Designing a nanobody against a Collinsella plasmid stabilization protein

Target, the Collinsella plasmid stabilization protein: MAYRVYFANSVLDFIDEHVTSERVFERIEAYRELLESYPYLGAAYDPEYAAAQPPIPCRRLPIPDTPFTMYYAVDDEAQAVNVFYLDFSAANPRYRFRYLD

Starting nanobody, numbered sequentially along the chain: QVQLQESGGGLVQSGGSLRLSCAASRNISSMAVMGWYRQAPGNQRELVASISEDGNKDYVDSVKGRFTISRDIAENTVYLQMNSLNPEDTAVYYCKGVYVEGSKRLDYWGKGTQVTVSS

Modelled complex:
């Protein structure tokens, strides 16, 4: 059964501001769609990573051939995926999770 | 176009092991996900195990600790090691690959290999 995958409003704002290529935008969407079938596609985020602690337990998915990484939470009970953060893969971890809904 | 060919199925006694192979005709290192599905008679096809482009693995609960997905990029092959088999594992096992080419998602299925576990 497929999961429902939602982008947080702050992620949509990030996309509007920083994703300037239609090819990159469509690739982000293709990976969002993959999460509907494969919610565990990304790796579990290390909760002990002191430089950047997420607001909730999450997974990270670097999107191939783009400069971006998705961060998302899986709710198995609701069968939903919340993509709550998107950032440049090379961004300084000290600023990770600084904008949120 | 990608072709996926499964092998390694067969008849095995309960408690036994099998190793399934899925040879791909195209470089698997760039596939977004590869996985194994199974379908028993009268049931819907279900995901058994998956492995992502980065090597992240996932399993359905009923096979955790018994099945292991792996890949050999140099041989363009994905494996499913199936240990501690029981009759409920009897099914046709299908290899699946998902490729994202530019903006297009392309799904490929193998033809399947039968696994039969006798009691």
């Amino acid at each position: 059964m497929a999961y429902r995958v939602y982008f947080a409003n702050s992620v949509l704002d990030f996309i509007d501001e920083h994703v300037t290529s239609e090819r990159v935008f469509e690739r982000i969407e293709a990976y969002r769609e993959l999460l509907e079938s494969y919610p565990y596609l990304g790796a579990a985020y290390d909760p002990e990573y002191a430089a950047a602690q997420p607001p909730i337990p999450c997974r990270r998915l670097p999107i191939p051939d783009t400069p971006f990484t998705m961060y998302y939470a899986v709710d198995d009970e609701a069968q939903a995926v919340n993509v709550f953060y998107l950032d440049f893969s090379a961004a300084n971890p000290r600023y990770r999770f600084r904008y949120l809904d | 176009q990608v072709q996926l060919q499964e092998s390694g199925g067969g008849l095995v006694q309960s408690g036994g092991s099998l190793r399934l192979s899925c040879a791909a005709s195209r470089n698997i290192s760039s596939m977004a996900v590869m996985g194994w599905y199974r379908q028993a008679p009268g049931n819907q096809r279900e995901l058994v195990a998956s492995i992502s482009e980065d090597g992240n693995k996932d399993y359905v609960d009923s096979v955790k600790g018994r099945f292991t997905i792996s890949r050999d990029i140099a041989e363009n092959t994905v494996y499913l090691q199936m240990n501690s088999l029981n009759p409920e594992d009897t099914a046709v096992y299908y290899c699946k690959g998902v490729y994202v080419e530019g903006s297009k998602r392309l799904d490929y299925w193998g033809k399947g290999t039968q696994v039969t576990v006798s009691s």

Every structure and binding outcome here is computed, and none is measured.

1. The starting design is our reference. Its S52 rests on target L41, and its R105 on target L34. What does S52T+R105Q do? Prediction: The variant is far inferior by the score. It has no reliable pose, so contacts cannot tell us which swap is responsible.

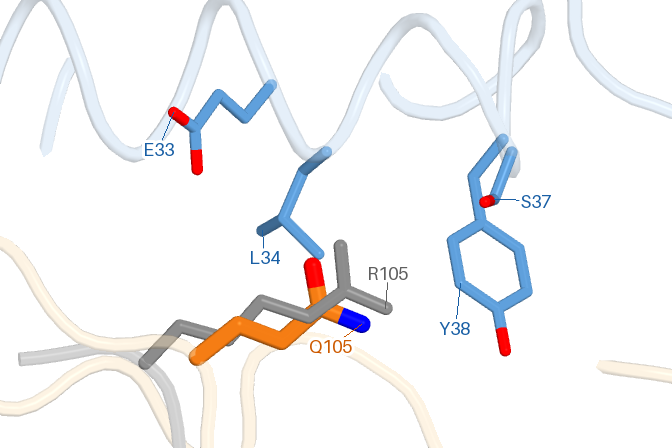
R105Q near target L34 and Y38, with the old side chain gray, the new one orange and target residues blue. These views use one predicted model apiece and draw its polar contacts as dashes; a bond that most other predictions lack is treated as absent in the text.

2. Binder A32 touches target Y31, the G102 backbone hydrogen-bonds to target R27, and R105 meets target L34. How does A32M+G102T+R105V fare? Prediction: By the score, it is far inferior. The model cannot place it confidently, and the three effects cannot be separated.

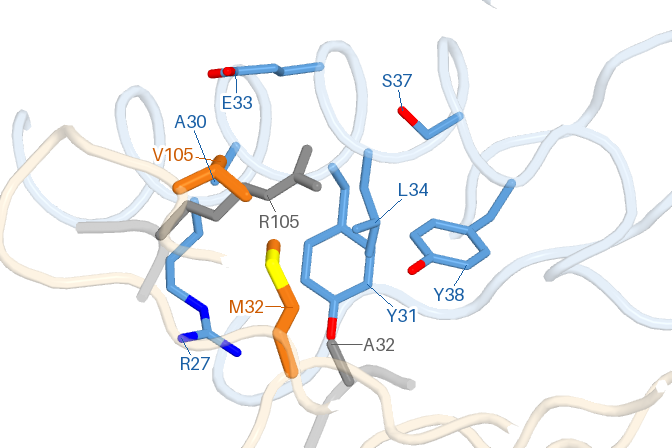
A32M and R105V near target Y31 and L34.

3. Binder E53 in CDR2 lies against target P64, and R105 in CDR3 against target L34. What follows from E53R+R105I? Prediction: This pair is superior by the score and becomes the reference. R53 keeps the P64 contact, while I105 spreads across the target's helical A30, E33 and L34, a patch that plausibly suits a branched hydrophobic side chain. Binder S52 gains a hydrogen bond to the target's L41 backbone and V98 reaches target Y38, though A32 leaves target Y31. Neither swap earns sole credit.

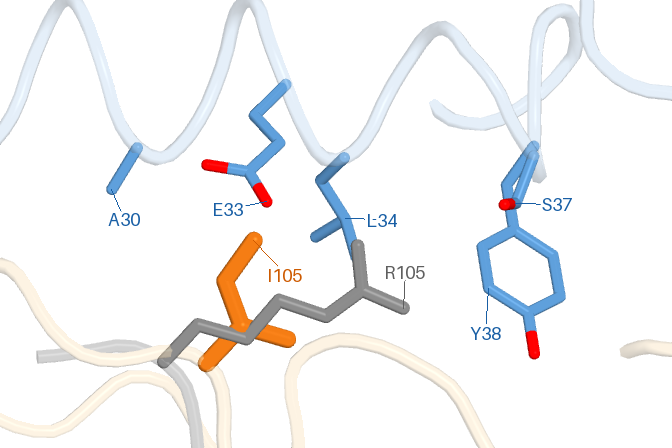
R105I beside target A30, E33 and L34.

4. Binder V33 in CDR1 sits against target Y38, while E101 grazes target R27. Where does V33P+E101N leave us? Prediction: It is far inferior by the score, with no dependable pose. Proline removes a backbone hydrogen-bond donor and might distort the binder here, but its effect is not isolated.

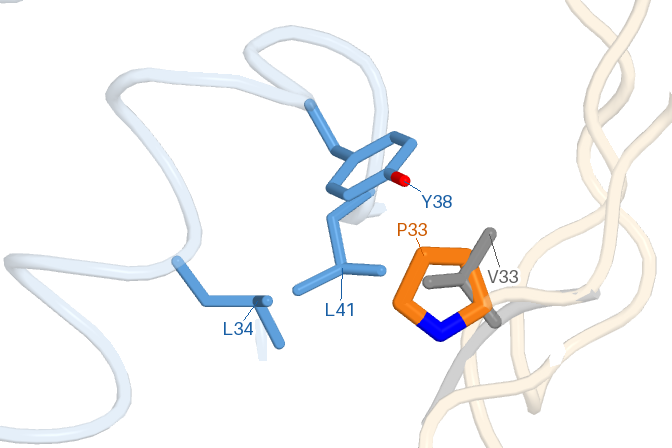
V33P, overlaid on the earlier pose, near target Y38 and L41.

5. In CDR3, S103 leans on target E26. What happens when S103G removes its side chain? Prediction: The glycine design is superior by the score and takes over as the reference. G103 only brushes target E26, R27 and A30, but binder A32 regains target Y31. Glycine's flexibility may help the loop settle against the helix.

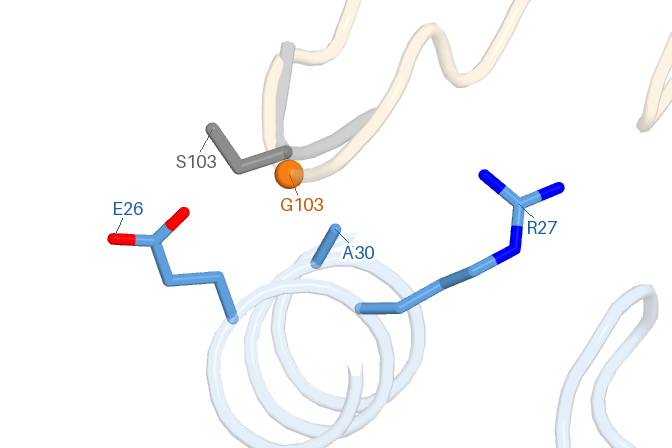
S103G beside target E26, R27 and A30.

6. Binder S52 touches target L41 and bonds to its backbone, while I105 covers target A30, E33 and L34. How much does S52T+I105V matter? Prediction: The score rates it far inferior. V105 keeps the same partners, but T52 loses the hydrogen bond. Binder L47 and S50 also leave target Y38, and A32 leaves target Y31. Threonine's extra methyl may shift the fit, although valine could share the blame.

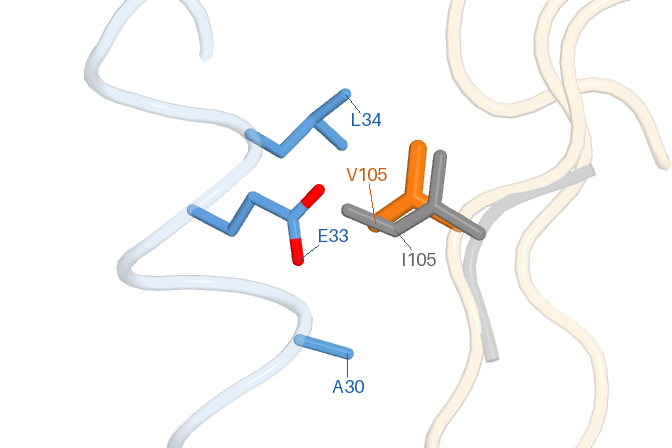
I105V beside target A30, E33 and L34.

7. Binder S50 in CDR2 contacts target Y38. What does the longer side chain of S50M bring? Prediction: The two designs are about level by the score, so the reference stays. M50 still meets Y38, but binder L47 loses that ring and S52 packs less against target L41. Any benefit from methionine may be offset by these losses.

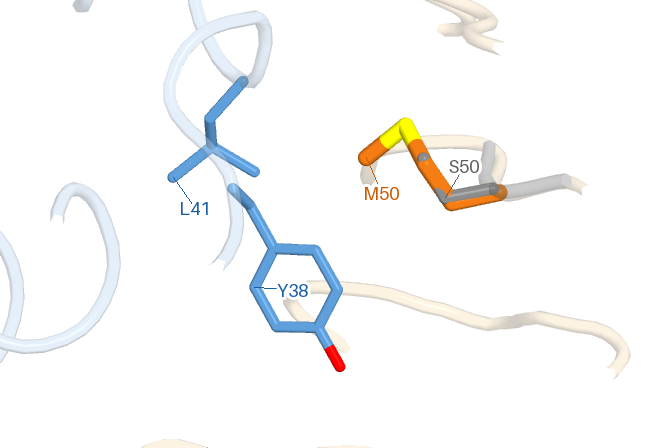
S50M near target Y38 and L41.

8. Binder R53 touches target P64, N56 bonds to the target's L41 backbone and touches A43, and I105 lies on the helical patch. What comes of R53L+N56R+I105T? Prediction: Together they are far inferior by the score. L53 and R56 keep their partners, but T105 loses target E33. Binder S52 loses its packing on target L41, and G102 its bond to target R27. Smaller, more polar threonine may cover the patch poorly, though it does not act alone.

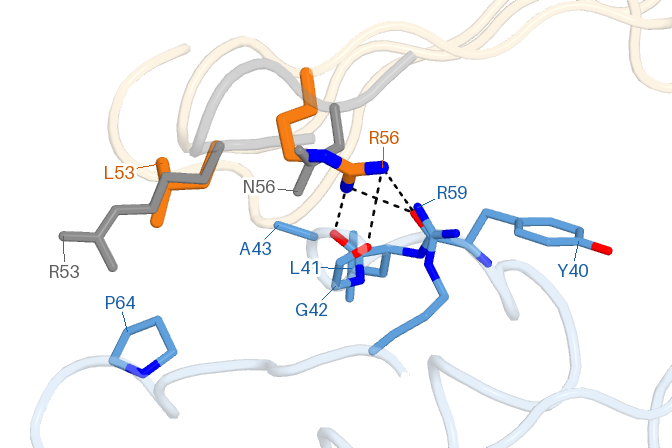
N56R and R53L near target L41, A43 and P64.

9. Binder I105 spans target A30, E33 and L34. What is the effect of I105A alone? Prediction: Alanine is inferior by the score. It makes no lasting target contact, although binder V33 picks up target L41. This single swap suggests that position 105 needs enough nonpolar bulk to reach the helix.

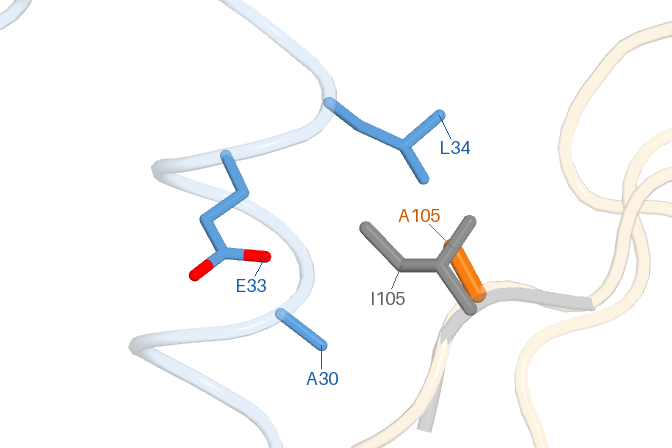
I105A opposite target A30, E33 and L34.

10. With R53 on target P64 and I105 on the helical patch, how does R53M+I105V compare? Prediction: It comes out inferior by the score. Both new residues keep the old partners, so the contacts do not explain the drop. Round 6 also includes valine and falls further, which hints at a cost from T52 there.

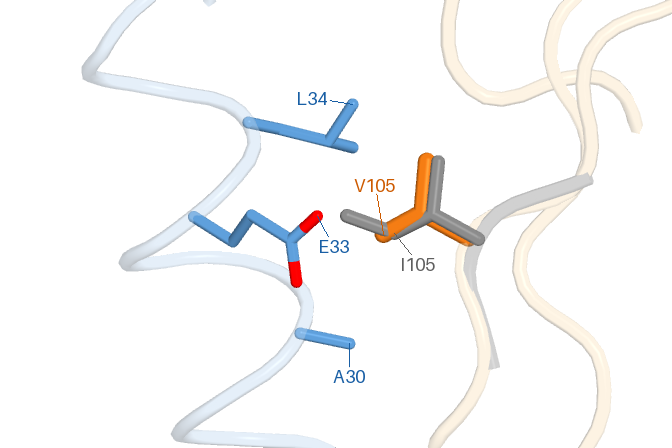
I105V against target A30, E33 and L34.

11. In CDR3, K96 hydrogen-bonds to target Y38, and the G102 backbone to target R27. What does K96R+G102Y do? Prediction: By the score, the result is far inferior. R96 keeps its bond and binder V33 gains target L41, but Y102 loses the backbone bond and only skims target R23, E26 and R27. That bond may depend on a loop shape that glycine adopts easily.

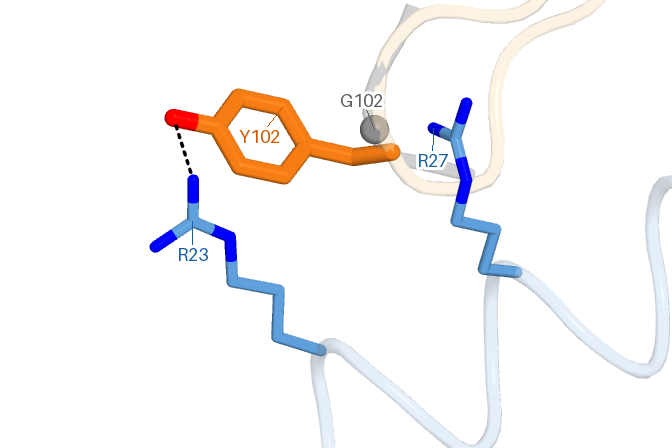
G102Y near target R23 and R27.

12. Binder N56 bonds to the target's L41 backbone and touches A43, while E101 lightly meets target R27. What about N56L+E101K? Prediction: This variant ranks far inferior by the score. L56 lies against target G42 and A43, but its side chain cannot hydrogen-bond, and K101 puts a positive charge near R27. Either could hurt. Binder L47 and S52 also lose their packing on target Y38 and L41, respectively.

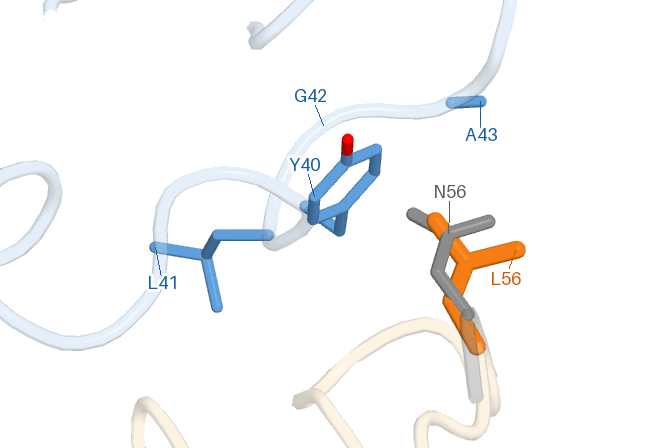
N56L beside target L41, G42 and A43.

13. Binder M31 in CDR1 has no stable target contact, while I105 covers the helical patch. What happens with M31L+I105R, which restores the original arginine? Prediction: The score finds it inferior. L31 also stays clear of the target, and R105 retains only target L34. Losing A30 and E33 is the likelier cause, consistent with round 9.

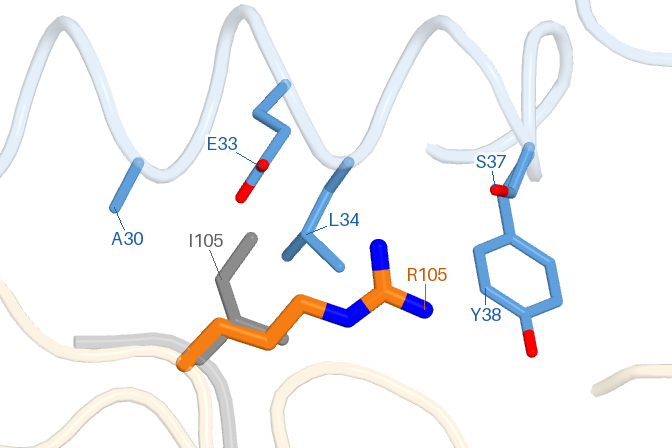
I105R near target A30, E33 and L34.

14. Binder S50 touches target Y38, Y99 makes no persistent contact, and E101 grazes target R27. How does S50M+Y99L+E101D fare? Prediction: The trio is superior by the score and becomes the reference. M50 packs against both Y38 and L41 of the target, a nonpolar surface suited to methionine. L99 stays off the target, and D101 still just brushes R27. Since S50M alone changes little in round 7, the CDR3 swaps probably contribute, though their contacts do not show how.

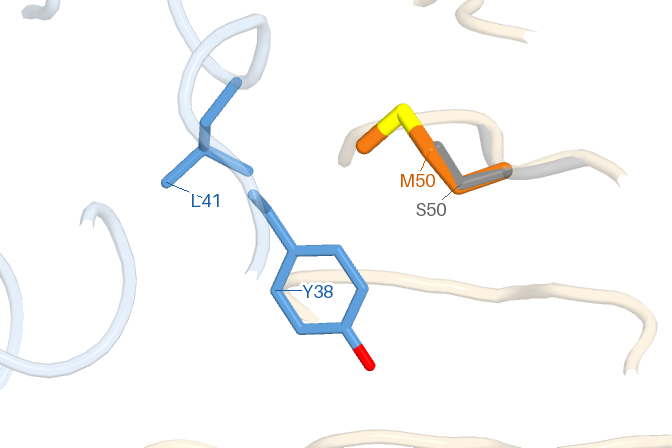
S50M beside target Y38 and L41.

15. Binder S52 bonds to the target's L41 backbone, G102 bonds to target R27, and I105 covers the helical patch. What follows from S52A+G102N+I105T? Prediction: The combination is inferior by the score. Both bonds disappear: A52 scarcely reaches target L41, and N102 only grazes target E26. T105 keeps just target L34, and binder R53 comes near the like-charged target R27. New bonds from binder N56 to the target's Y40 and G42 backbones apparently do not compensate.

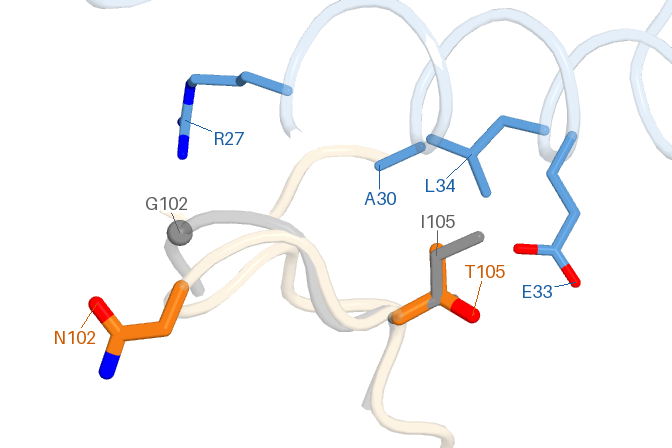
I105T and G102N near target R27, A30, E33 and L34.

16. Binder K96 bonds to target Y38, and V98 packs against it. V100 touches target Y31 and L34 while its backbone bonds to target R27. What does K96I+V98M+V100K do? Prediction: It is far inferior by the score, and no trustworthy pose emerges. Isoleucine cannot make lysine's hydrogen bond, and K100 brings charge to a nonpolar contact, but these remain possible causes only.

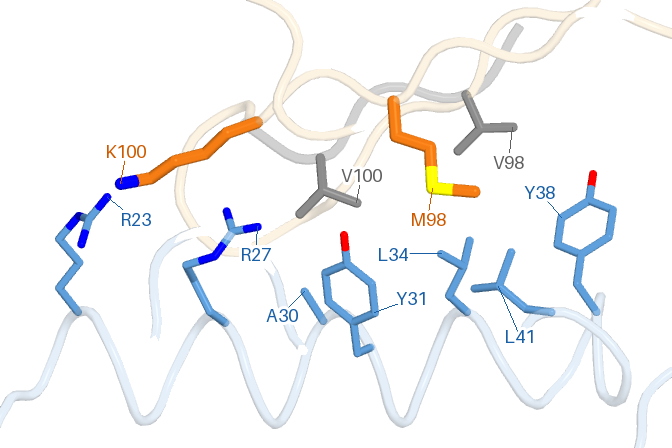
V100K and V98M near target R27, Y31, L34 and Y38.

17. In CDR2, N56 holds the target's L41 backbone and touches A43, while D58 rests on target Y40. How does N56K+D58F compare? Prediction: The score places it far inferior, and its pose is uncertain. Both side chains grow, so crowding against the target loop is one possible cause.

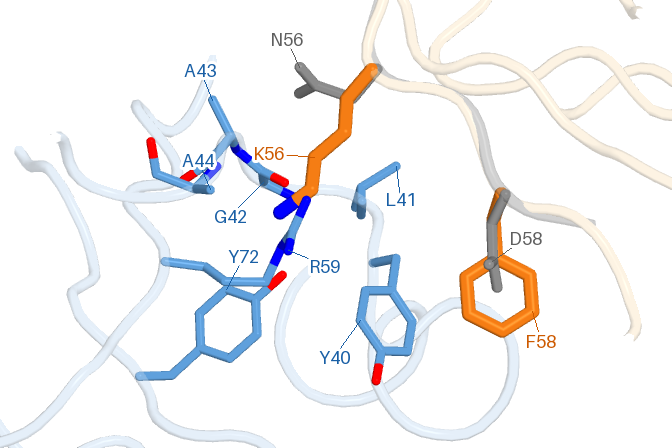
N56K and D58F, overlaid on the earlier pose, near target Y40, L41 and A43.

18. Binder D58 lies against target Y40. What does reversing its charge with D58K do? Prediction: This one swap is far inferior by the score and leaves no convincing pose. Along with round 17, it suggests that aspartate's short reach or negative charge matters, without telling us which.

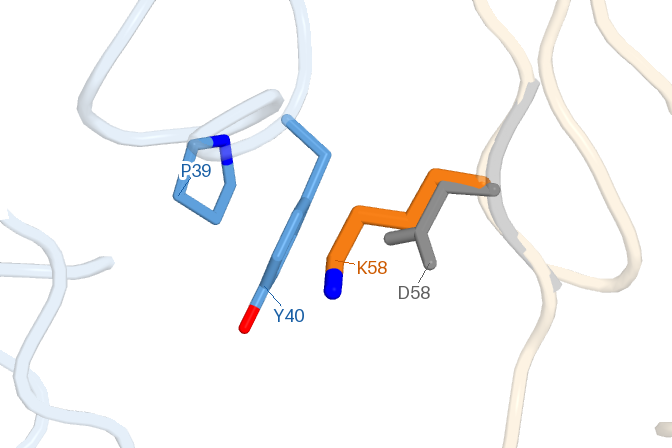
D58K, overlaid on the earlier pose, near target P39 and Y40.

The best design is the reference from round 14, carrying S50M+E53R+Y99L+E101D+S103G+R105I. It is far superior to the start by the score, and its predicted interface is confident.

Final nanobody: QVQLQESGGGLVQSGGSLRLSCAASRNISSMAVMGWYRQAPGNQRELVAMISRDGNKDYVDSVKGRFTISRDIAENTVYLQMNSLNPEDTAVYYCKGVLVDGGKILDYWGKGTQVTVSS

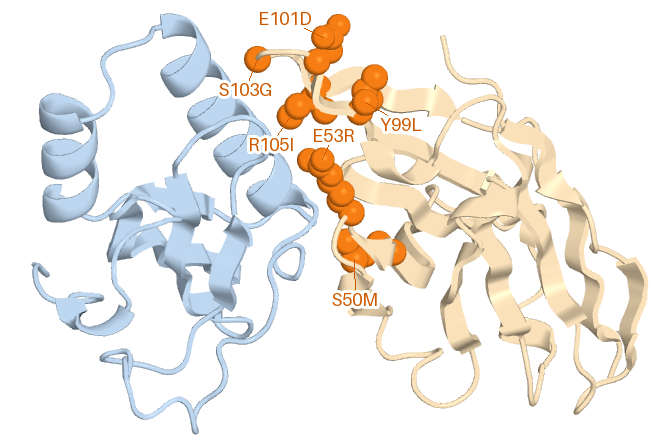
The final complex, with the target pale blue, the binder pale orange and side chains that differ from the start as orange spheres.

So what does this target want? On its loop, the predictions favor surrounding target Y38 with nonpolar binder side chains (V33, L47, M50 and V98), plus hydrogen bonds from Y37 and K96. They favor small polar residues nearby: binder S52 and N56 bonding to the target's L41 backbone, and D58 against target Y40. Binder R53 rests on target P64, though a need for arginine is not established.

On the target's helix, they favor binder V100 against Y31 and L34, and the bulky hydrophobic I105 across A30, E33 and L34. The backbones of binder V100 and G102 bond to target R27, and glycine at 103 is preferred to serine.

The clearest swaps to avoid are D58K and I105A, each unfavorable on its own in the predictions. Replacing S52, N56 or G102, or putting a polar residue at 105, also looks unfavorable, although that evidence comes only from combined swaps.